Our target is thiamine-triphosphatase from placental mammals.

Target sequence: MAQGLIEVERKFIPGPATEERLQELGSTLEHQITFRDSYYDTPELRLMRADHWLRQREGSGWELKCPGAAGVSGPHTEYMELTAEPAIVAKLCEVLGAEVLGAGGMAAVLGPLGLQEVASFVTKRSAWKLVLLGAEELPLRVDLDTADFGYAVGEVEALVHEEAEVPTALEKIHSLSSLLGVPAQEKPPAKLIVYLQRFQPQDYELLLEVNRSRETTGSQTSRQ

Starting minibinder sequence: MARDSLRAMARELMSDPEFQRAARAAGYDIDLDAADSDDDSEFESSLRGNGGEPIIRFFVIIN

The two are predicted to dock like this:
């Protein structure tokens, strides 16, 4: 049976004891990998301002995160991620109000759609696997990332098959986060957001203005 | 939790004839019978390519 297509996740800031606590919980280091992410948008950030996130990841290819229903209610935000280039191109044309004809995939449409690289950075990731003790076996993954610009961030994640499993996955993620010493209210920003804050401050300020207009609906900085 | 909003978004995309034509032109072999299935398990198989890699994934991110 293939793995589930729904990833439930929470970001956190790793501490000096995080790996020791993972080992004490019986977690195993599954692999360590280094990869470059390159993020793309128009000069006006039309994708990010529409809560769309376009990247090319070394070793994986193109990915586009598209928001779920507007105003996602409750304590979490939903995205559909497209990894087939035809789906990505179709969605980009819809969002940008453009029609790009021809077969060429993402490389051929970047120019016509006005898409340029807005961020590029290398991540070193340690991927840990864990199954919490309890009545259910739900494998959890903990990714410990360090970006080449000096930002470290982790994720606790689970893969589930159906939306009905999400509440249970959230409970397991909260339980592991507590065992790792993660504060209940911690919402660290995504690597991309920190990158923009440090190296593209005009872009970061533009996103803050959009985020202020959305203040009653949630935080943008943790979604990536 | 009773609503499958994520699956509904994917069903809308997979049923779009323009998406289907573009995907075939780019070399993706979409299982049209699975993409039209009312069976959620069978529909989910249409969200993967022939090598099993996801074409569509979902993320639920804790705010």
């Amino acid at each position: 049976m293939a793995q589930g297509l729904i990833e439930v996740e929470r970001k956190f800031i790793p501490g000096p004891a995080t790996e020791e606590r993972l080992q004490e919980l019986g977690s195993t280091l599954e692999h360590q990998i280094t990869f470059r992410d390159s993020y793309y948008d128009t000069p006006e950030l039309r994708l990010m301002r529409a809560d769309h996130w376009l990247r090319q990841r070394e070793g994986s290819g193109w990915e586009l995160k598209c928001p779920g229903a507007a105003g996602v209610s409750g304590p979490h935000t939903e995205y559909m991620e497209l990894t087939a280039e035809p789906a990505i191109v179709a969605k980009l044309c819809e969002v940008l109000g453009a029609e790009v004809l021809g077969a060429g995939g993402m490389a051929a449409v970047l120019g016509p759609l006005g898409l340029q690289e807005v961020a590029s950075f290398v991540t070193k990731r340690s991927a840990w696997k864990l199954v919490l003790l309890g009545a259910e076996e739900l494998p959890l993954r903990v990714d410990l990332d360090t970006a080449d610009f000096g930002y470290a961030v982790g994720e606790v994640e689970a893969l589930v098959h159906e939306e009905a499993e999400v509440p249970t996955a959230l409970e397991k993620i909260h339980s592991l986060s507590s065992l790792l010493g993660v504060p209940a209210q911690e919402k660290p920003p995504a690597k991309l957001i920190v990158y923009l804050q440090r190296f593209q401050p005009q872009d970061y300020e533009l996103l803050l203005e959009v985020n202020r207009s959305r203040e009653t609906t949630g935080s943008q900085t943790s979604r990536q | 939790m009773a609503r499958d909003s994520l699956r509904a978004m994917a069903r809308e995309l997979m049923s779009d004839p323009e998406f289907q034509r573009a995907a075939r032109a780019a070399g993706y072999d979409i299982d049209l019978d699975a993409a039209d299935s009312d069976d959620d398990s069978e529909f989910e198989s249409s969200l993967r390519g022939n090598g099993g890699e996801p074409i569509i994934r979902f993320f639920v991110i804790i705010n």

Every structure and binding outcome here was predicted by computation, not measured.

Let's begin with E44S in the binder, which was expected to leave affinity for the target intact. Glu44, in the binder's fourth helix, rested against the target's Leu5, and the shorter serine only grazed it. That contact apparently counted for little, or small shifts elsewhere made up for it. The starting sequence remained the best design so far.

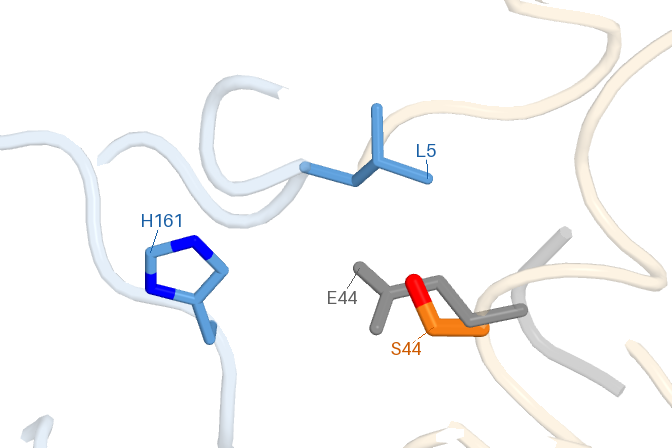
E44S is shown near target Leu5 and His161, with the old side chain gray, the new one orange and target residues blue. Throughout, dashed lines are the polar contacts of just the one model drawn; a bond that most other predictions lack is treated as absent in the text.

The V60P variant was set against that same sequence, and its predicted binding was inferior. Val60, in the binder's strand, made backbone hydrogen bonds with the target's Glu7 and Glu9 and touched its Val8, His76 and Val166. With proline, the binder could not be placed reliably. Proline lacks an amide hydrogen and restricts the backbone, so it probably disrupted the strand pairing. Valine stayed.

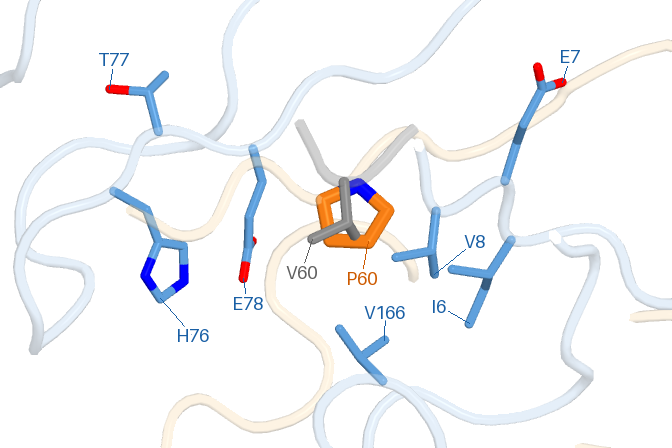
V60P is shown with target Glu7, Val8, His76 and Val166.

One position along, the I61V variant's affinity was estimated to be close to that of the best design so far. Valine kept isoleucine's contacts with the target's Glu9, Tyr79 and Arg223, and the backbone bond with its Thr77. Both residues are beta-branched and suit a strand, so the extra carbon seemed dispensable. The mutation was not kept.

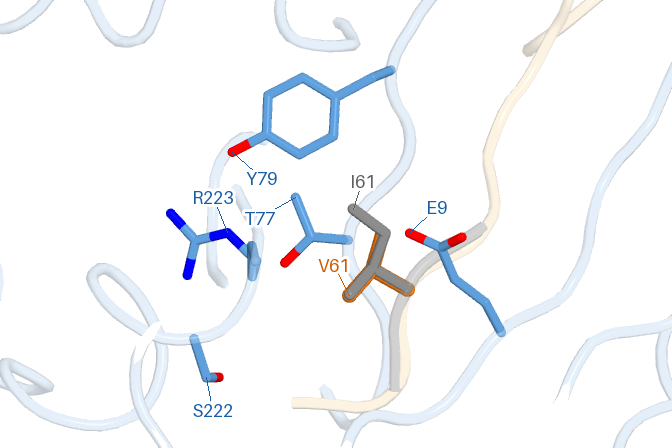
I61V is shown with target Glu9, Thr77, Tyr79 and Arg223.

A26L, in the binder's second helix, was expected to leave affinity about where it was. Alanine touched the target's Pro86, and leucine also reached its Gly104 and Gly105. Glycines offer little nonpolar surface, which may be why the longer reach brought no clear benefit. Alanine stayed.

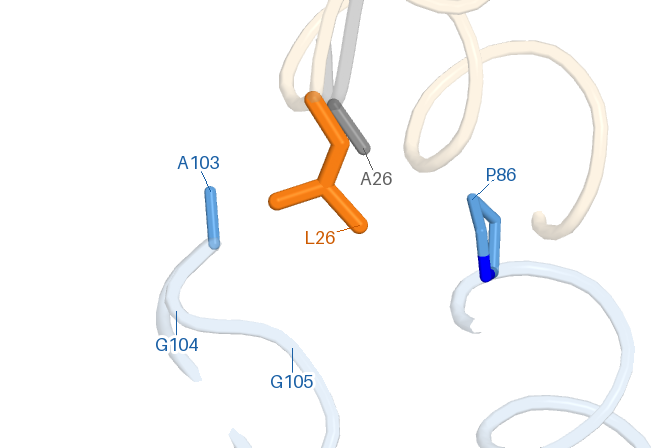
A26L is shown beside target Pro86, Gly104 and Gly105.

When L6G/F58V was compared with the best design so far, its predicted binding was far inferior. Leu6, in the binder's first helix, had lain against the target's Ile6, Glu78 and Glu163. Phe58, in the binder's strand, had covered the target's Leu5, Ile6 and Met80. No dependable bound arrangement emerged for the variant. Glycine may have loosened the helix and valine may have left a gap, but we can't divide the blame. Both were dropped.

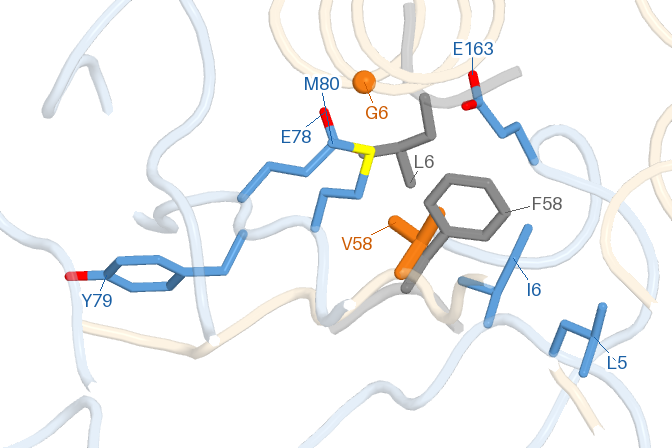
L6G/F58V is shown with target Leu5, Ile6, Glu78, Met80 and Glu163.

The D16R variant's affinity was estimated to be higher than that of the best design so far. Asp16, in a binder loop, had no lasting contact with the target. Arginine formed a salt bridge with the target's Glu94, although it also approached the positive charge of the target's Lys91. The attraction plausibly outweighed the repulsion, and a new hydrogen bond from binder Glu44 to target His161 may have helped. D16R was carried forward.

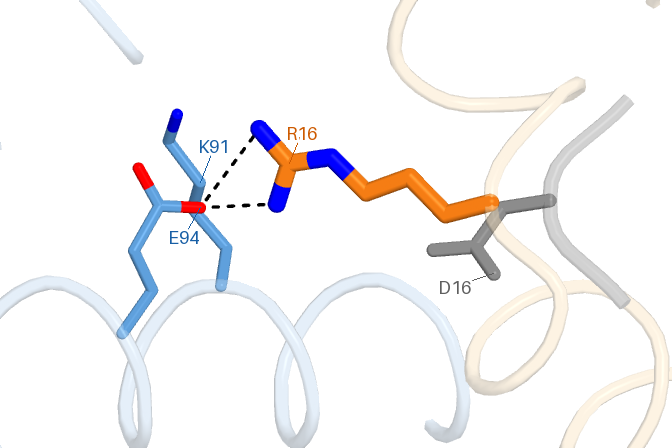
D16R is shown beside target Lys91 and Glu94.

On that background, I56S/F59R was expected to lower affinity sharply. In the binder's strand, Ile56 had touched the target's Met80, and Phe59 had lain across the target's Glu7, Lys65 and Glu81. The variant had no convincing placement, so we have no new contacts to inspect. Losing hydrophobic packing is a reasonable explanation, though either mutation could have been responsible. Neither was retained.

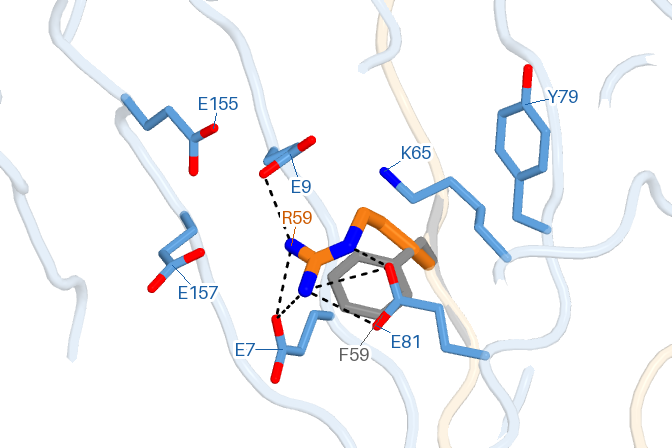
F59R is shown among target Glu7, Glu9, Lys65, Tyr79 and Glu81.

Next, L6N was set against the best design so far, and its modelled binding was superior. Leucine had put a nonpolar side chain against the target's Ile6, but also against its acidic Glu78 and Glu163. Asparagine made hydrogen bonds to the target's Glu78 and Ala69 backbone. A polar side chain seemed to suit this spot, even though the binder's neighboring Ser5 lost its hydrogen bonds to those glutamates. L6N joined D16R.

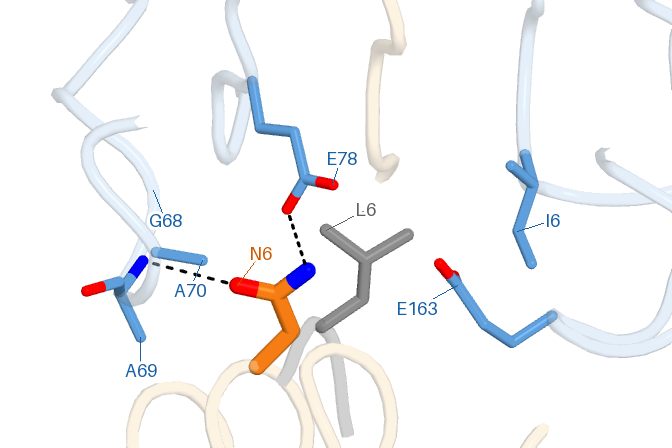
L6N is shown with target Ile6, Ala69, Glu78 and Glu163.

For L13M, affinity was estimated to be lower than that of the best design so far. Leu13, in the binder's first helix, sat against the target's Leu82, whereas methionine met the target's Lys91. Trading a hydrophobic partner for a flexible, charged one may have made for a looser fit. Leucine stayed.

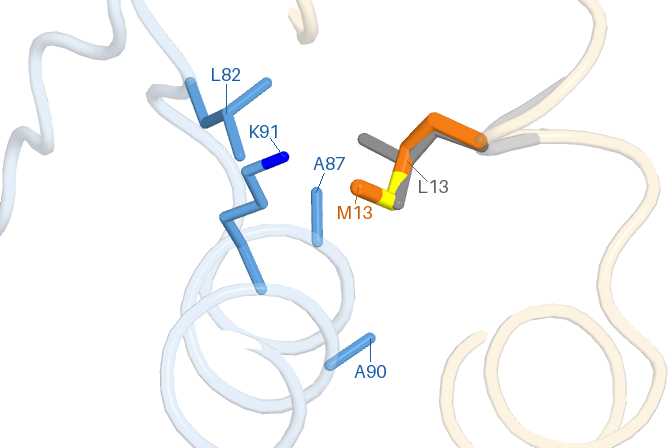
L13M is shown with target Leu82, Ala87, Ala90 and Lys91.

A22I/F59L was expected to raise affinity. In the binder's second helix, Ala22 had touched only the target's Ala103, and isoleucine added its Pro86 and Val89. In the binder's strand, Leu59 kept phenylalanine's contacts and added packing against the target's Tyr79. The binder's Leu13 and Glu18 also came against the target's Ala90. Fuller nonpolar packing could explain the gain, but neither mutation was tested alone. Both were carried forward.

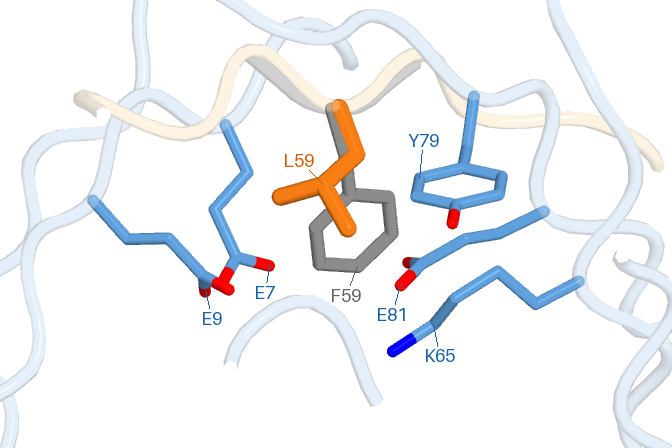
F59L is shown among target Glu7, Glu9, Lys65, Tyr79 and Glu81.

Then N6L was compared with this new best design, and its predicted binding was far inferior. Here the binder's Asn6 had been hydrogen bonded to the target's Ala69 backbone and Glu163. Leucine merely leaned on the target's Glu78, and the binder's Met9 and Leu13 lost contacts too. This agreed with the earlier swap in the opposite direction, and suggested that asparagine helped seat the whole first helix. Asparagine stayed.

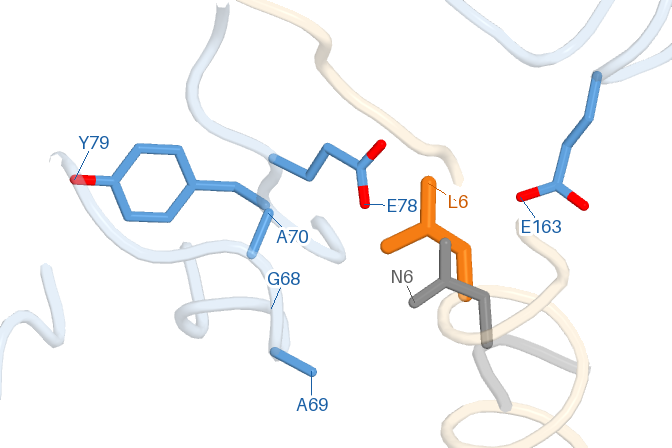
N6L is shown with target Ala69, Glu78 and Glu163.

The L59M variant's affinity was estimated to be close to that of the best design so far. Methionine kept the strand's backbone bond with the target's Tyr79 and still touched its Lys65 and Glu81, but lost packing against its Glu7, Glu9 and Tyr79. The contacts alone don't explain why this cost so little. Leucine was retained.

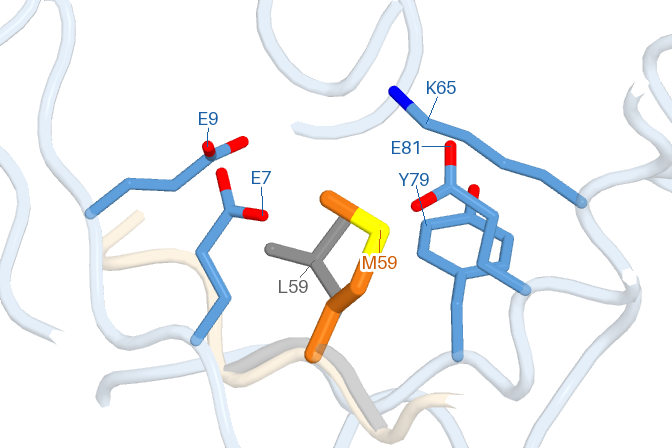
L59M is shown among target Glu7, Glu9, Lys65, Tyr79 and Glu81.

I22M, in the binder's second helix, was expected to leave affinity intact. Methionine still covered the target's Pro86 and Val89, and exchanged its Ala103 for Ala90 and Val100. This nonpolar patch seemed to accept either hydrophobic shape, and isoleucine stayed.

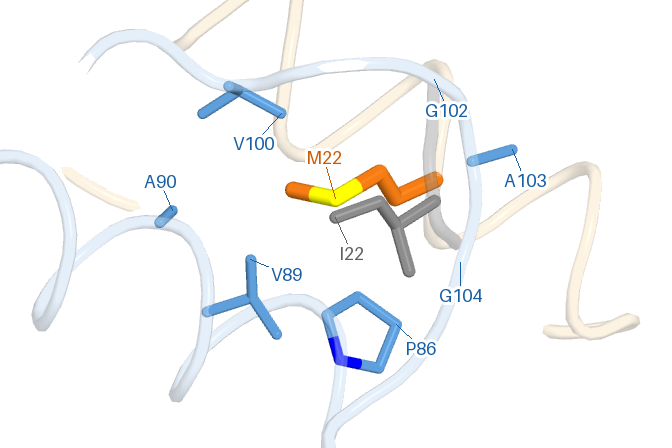
I22M is shown with target Pro86, Val89, Ala90, Val100 and Ala103.

Set against the best design so far, R3Y was indistinguishable in predicted binding. In the binder's first helix, arginine and tyrosine each rested on the target's Glu163. Arginine had made no salt bridge there, which may be why its charge was not missed. The mutation was set aside.

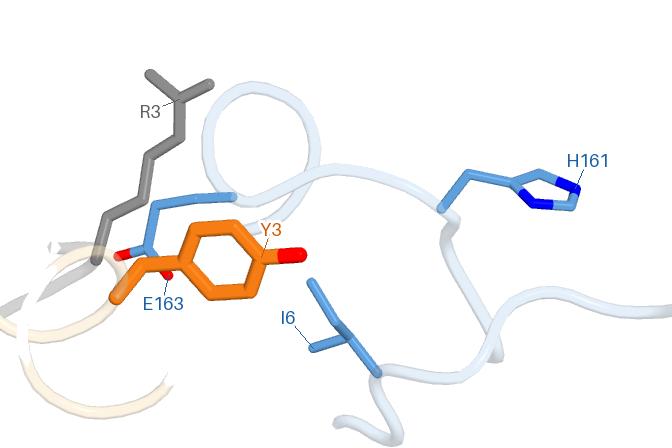
R3Y is shown near target Ile6, His161 and Glu163.

The D40S variant's affinity was estimated to be about that of the best design so far. Asp40, in the binder's fourth helix, lay against the target's Glu162, bringing negative charges together. Serine kept the contact without the charge, so the repulsion had perhaps been mild. The mutation was not adopted.

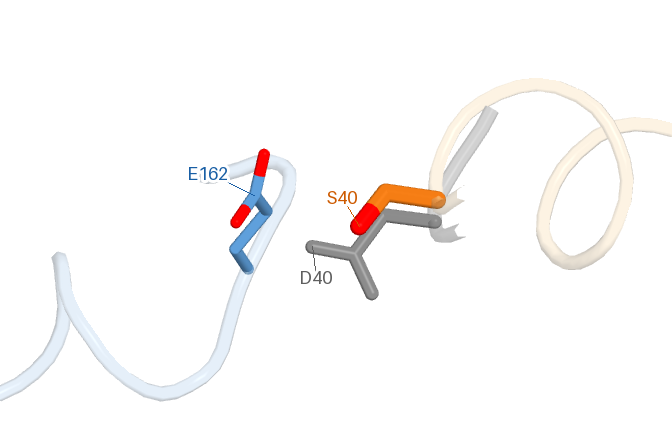
D40S is shown beside target Glu162.

That left L6N/D16R/A22I/F59L as the best design overall. It was predicted to bind far better than the starting sequence, and its interface was modelled with confidence.

Final sequence: MARDSNRAMARELMSRPEFQRIARAAGYDIDLDAADSDDDSEFESSLRGNGGEPIIRFLVIIN

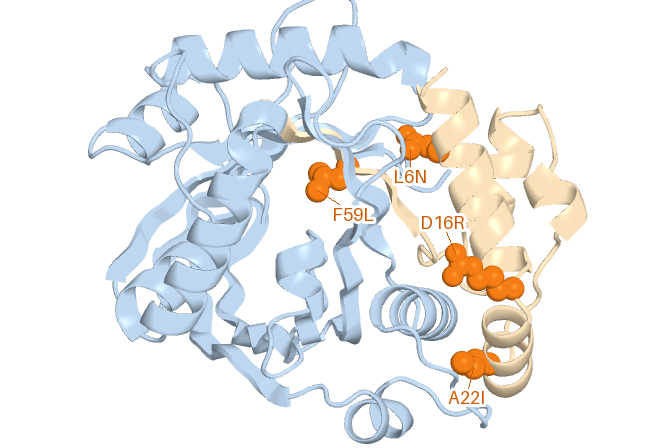
The whole final complex is shown with the target pale blue, the binder pale orange and side chains that differ from the start as orange spheres.

So what does this target want from a binder? The predictions favored a strand, binder residues 56 to 62, whose backbone paired with the target's Leu5 to Glu9 on one side and Thr77 to Glu81 on the other. Its side chains were mostly hydrophobic: isoleucine at 56, phenylalanine at 58, leucine or methionine at 59, valine at 60, and isoleucine or valine at 61. Among them, the binder's Arg57 formed salt bridges with the target's Glu7 and Glu81.

Around that strand, the predictions favored asparagine at binder position 6 for hydrogen bonds to the target's Ala69 backbone and a nearby glutamate, leucine at 13 against the target's Leu82, and arginine at 16 facing its Glu94. Isoleucine and methionine at 22 served about equally well over the target's Pro86 and Val89, while the mutations tried at binder positions 3, 26, 40 and 44 made little difference. The predictions argued against proline at 60, leucine at 6 and methionine at 13, and strongly against the pairs L6G/F58V and I56S/F59R, each of which took hydrophobic bulk from the strand.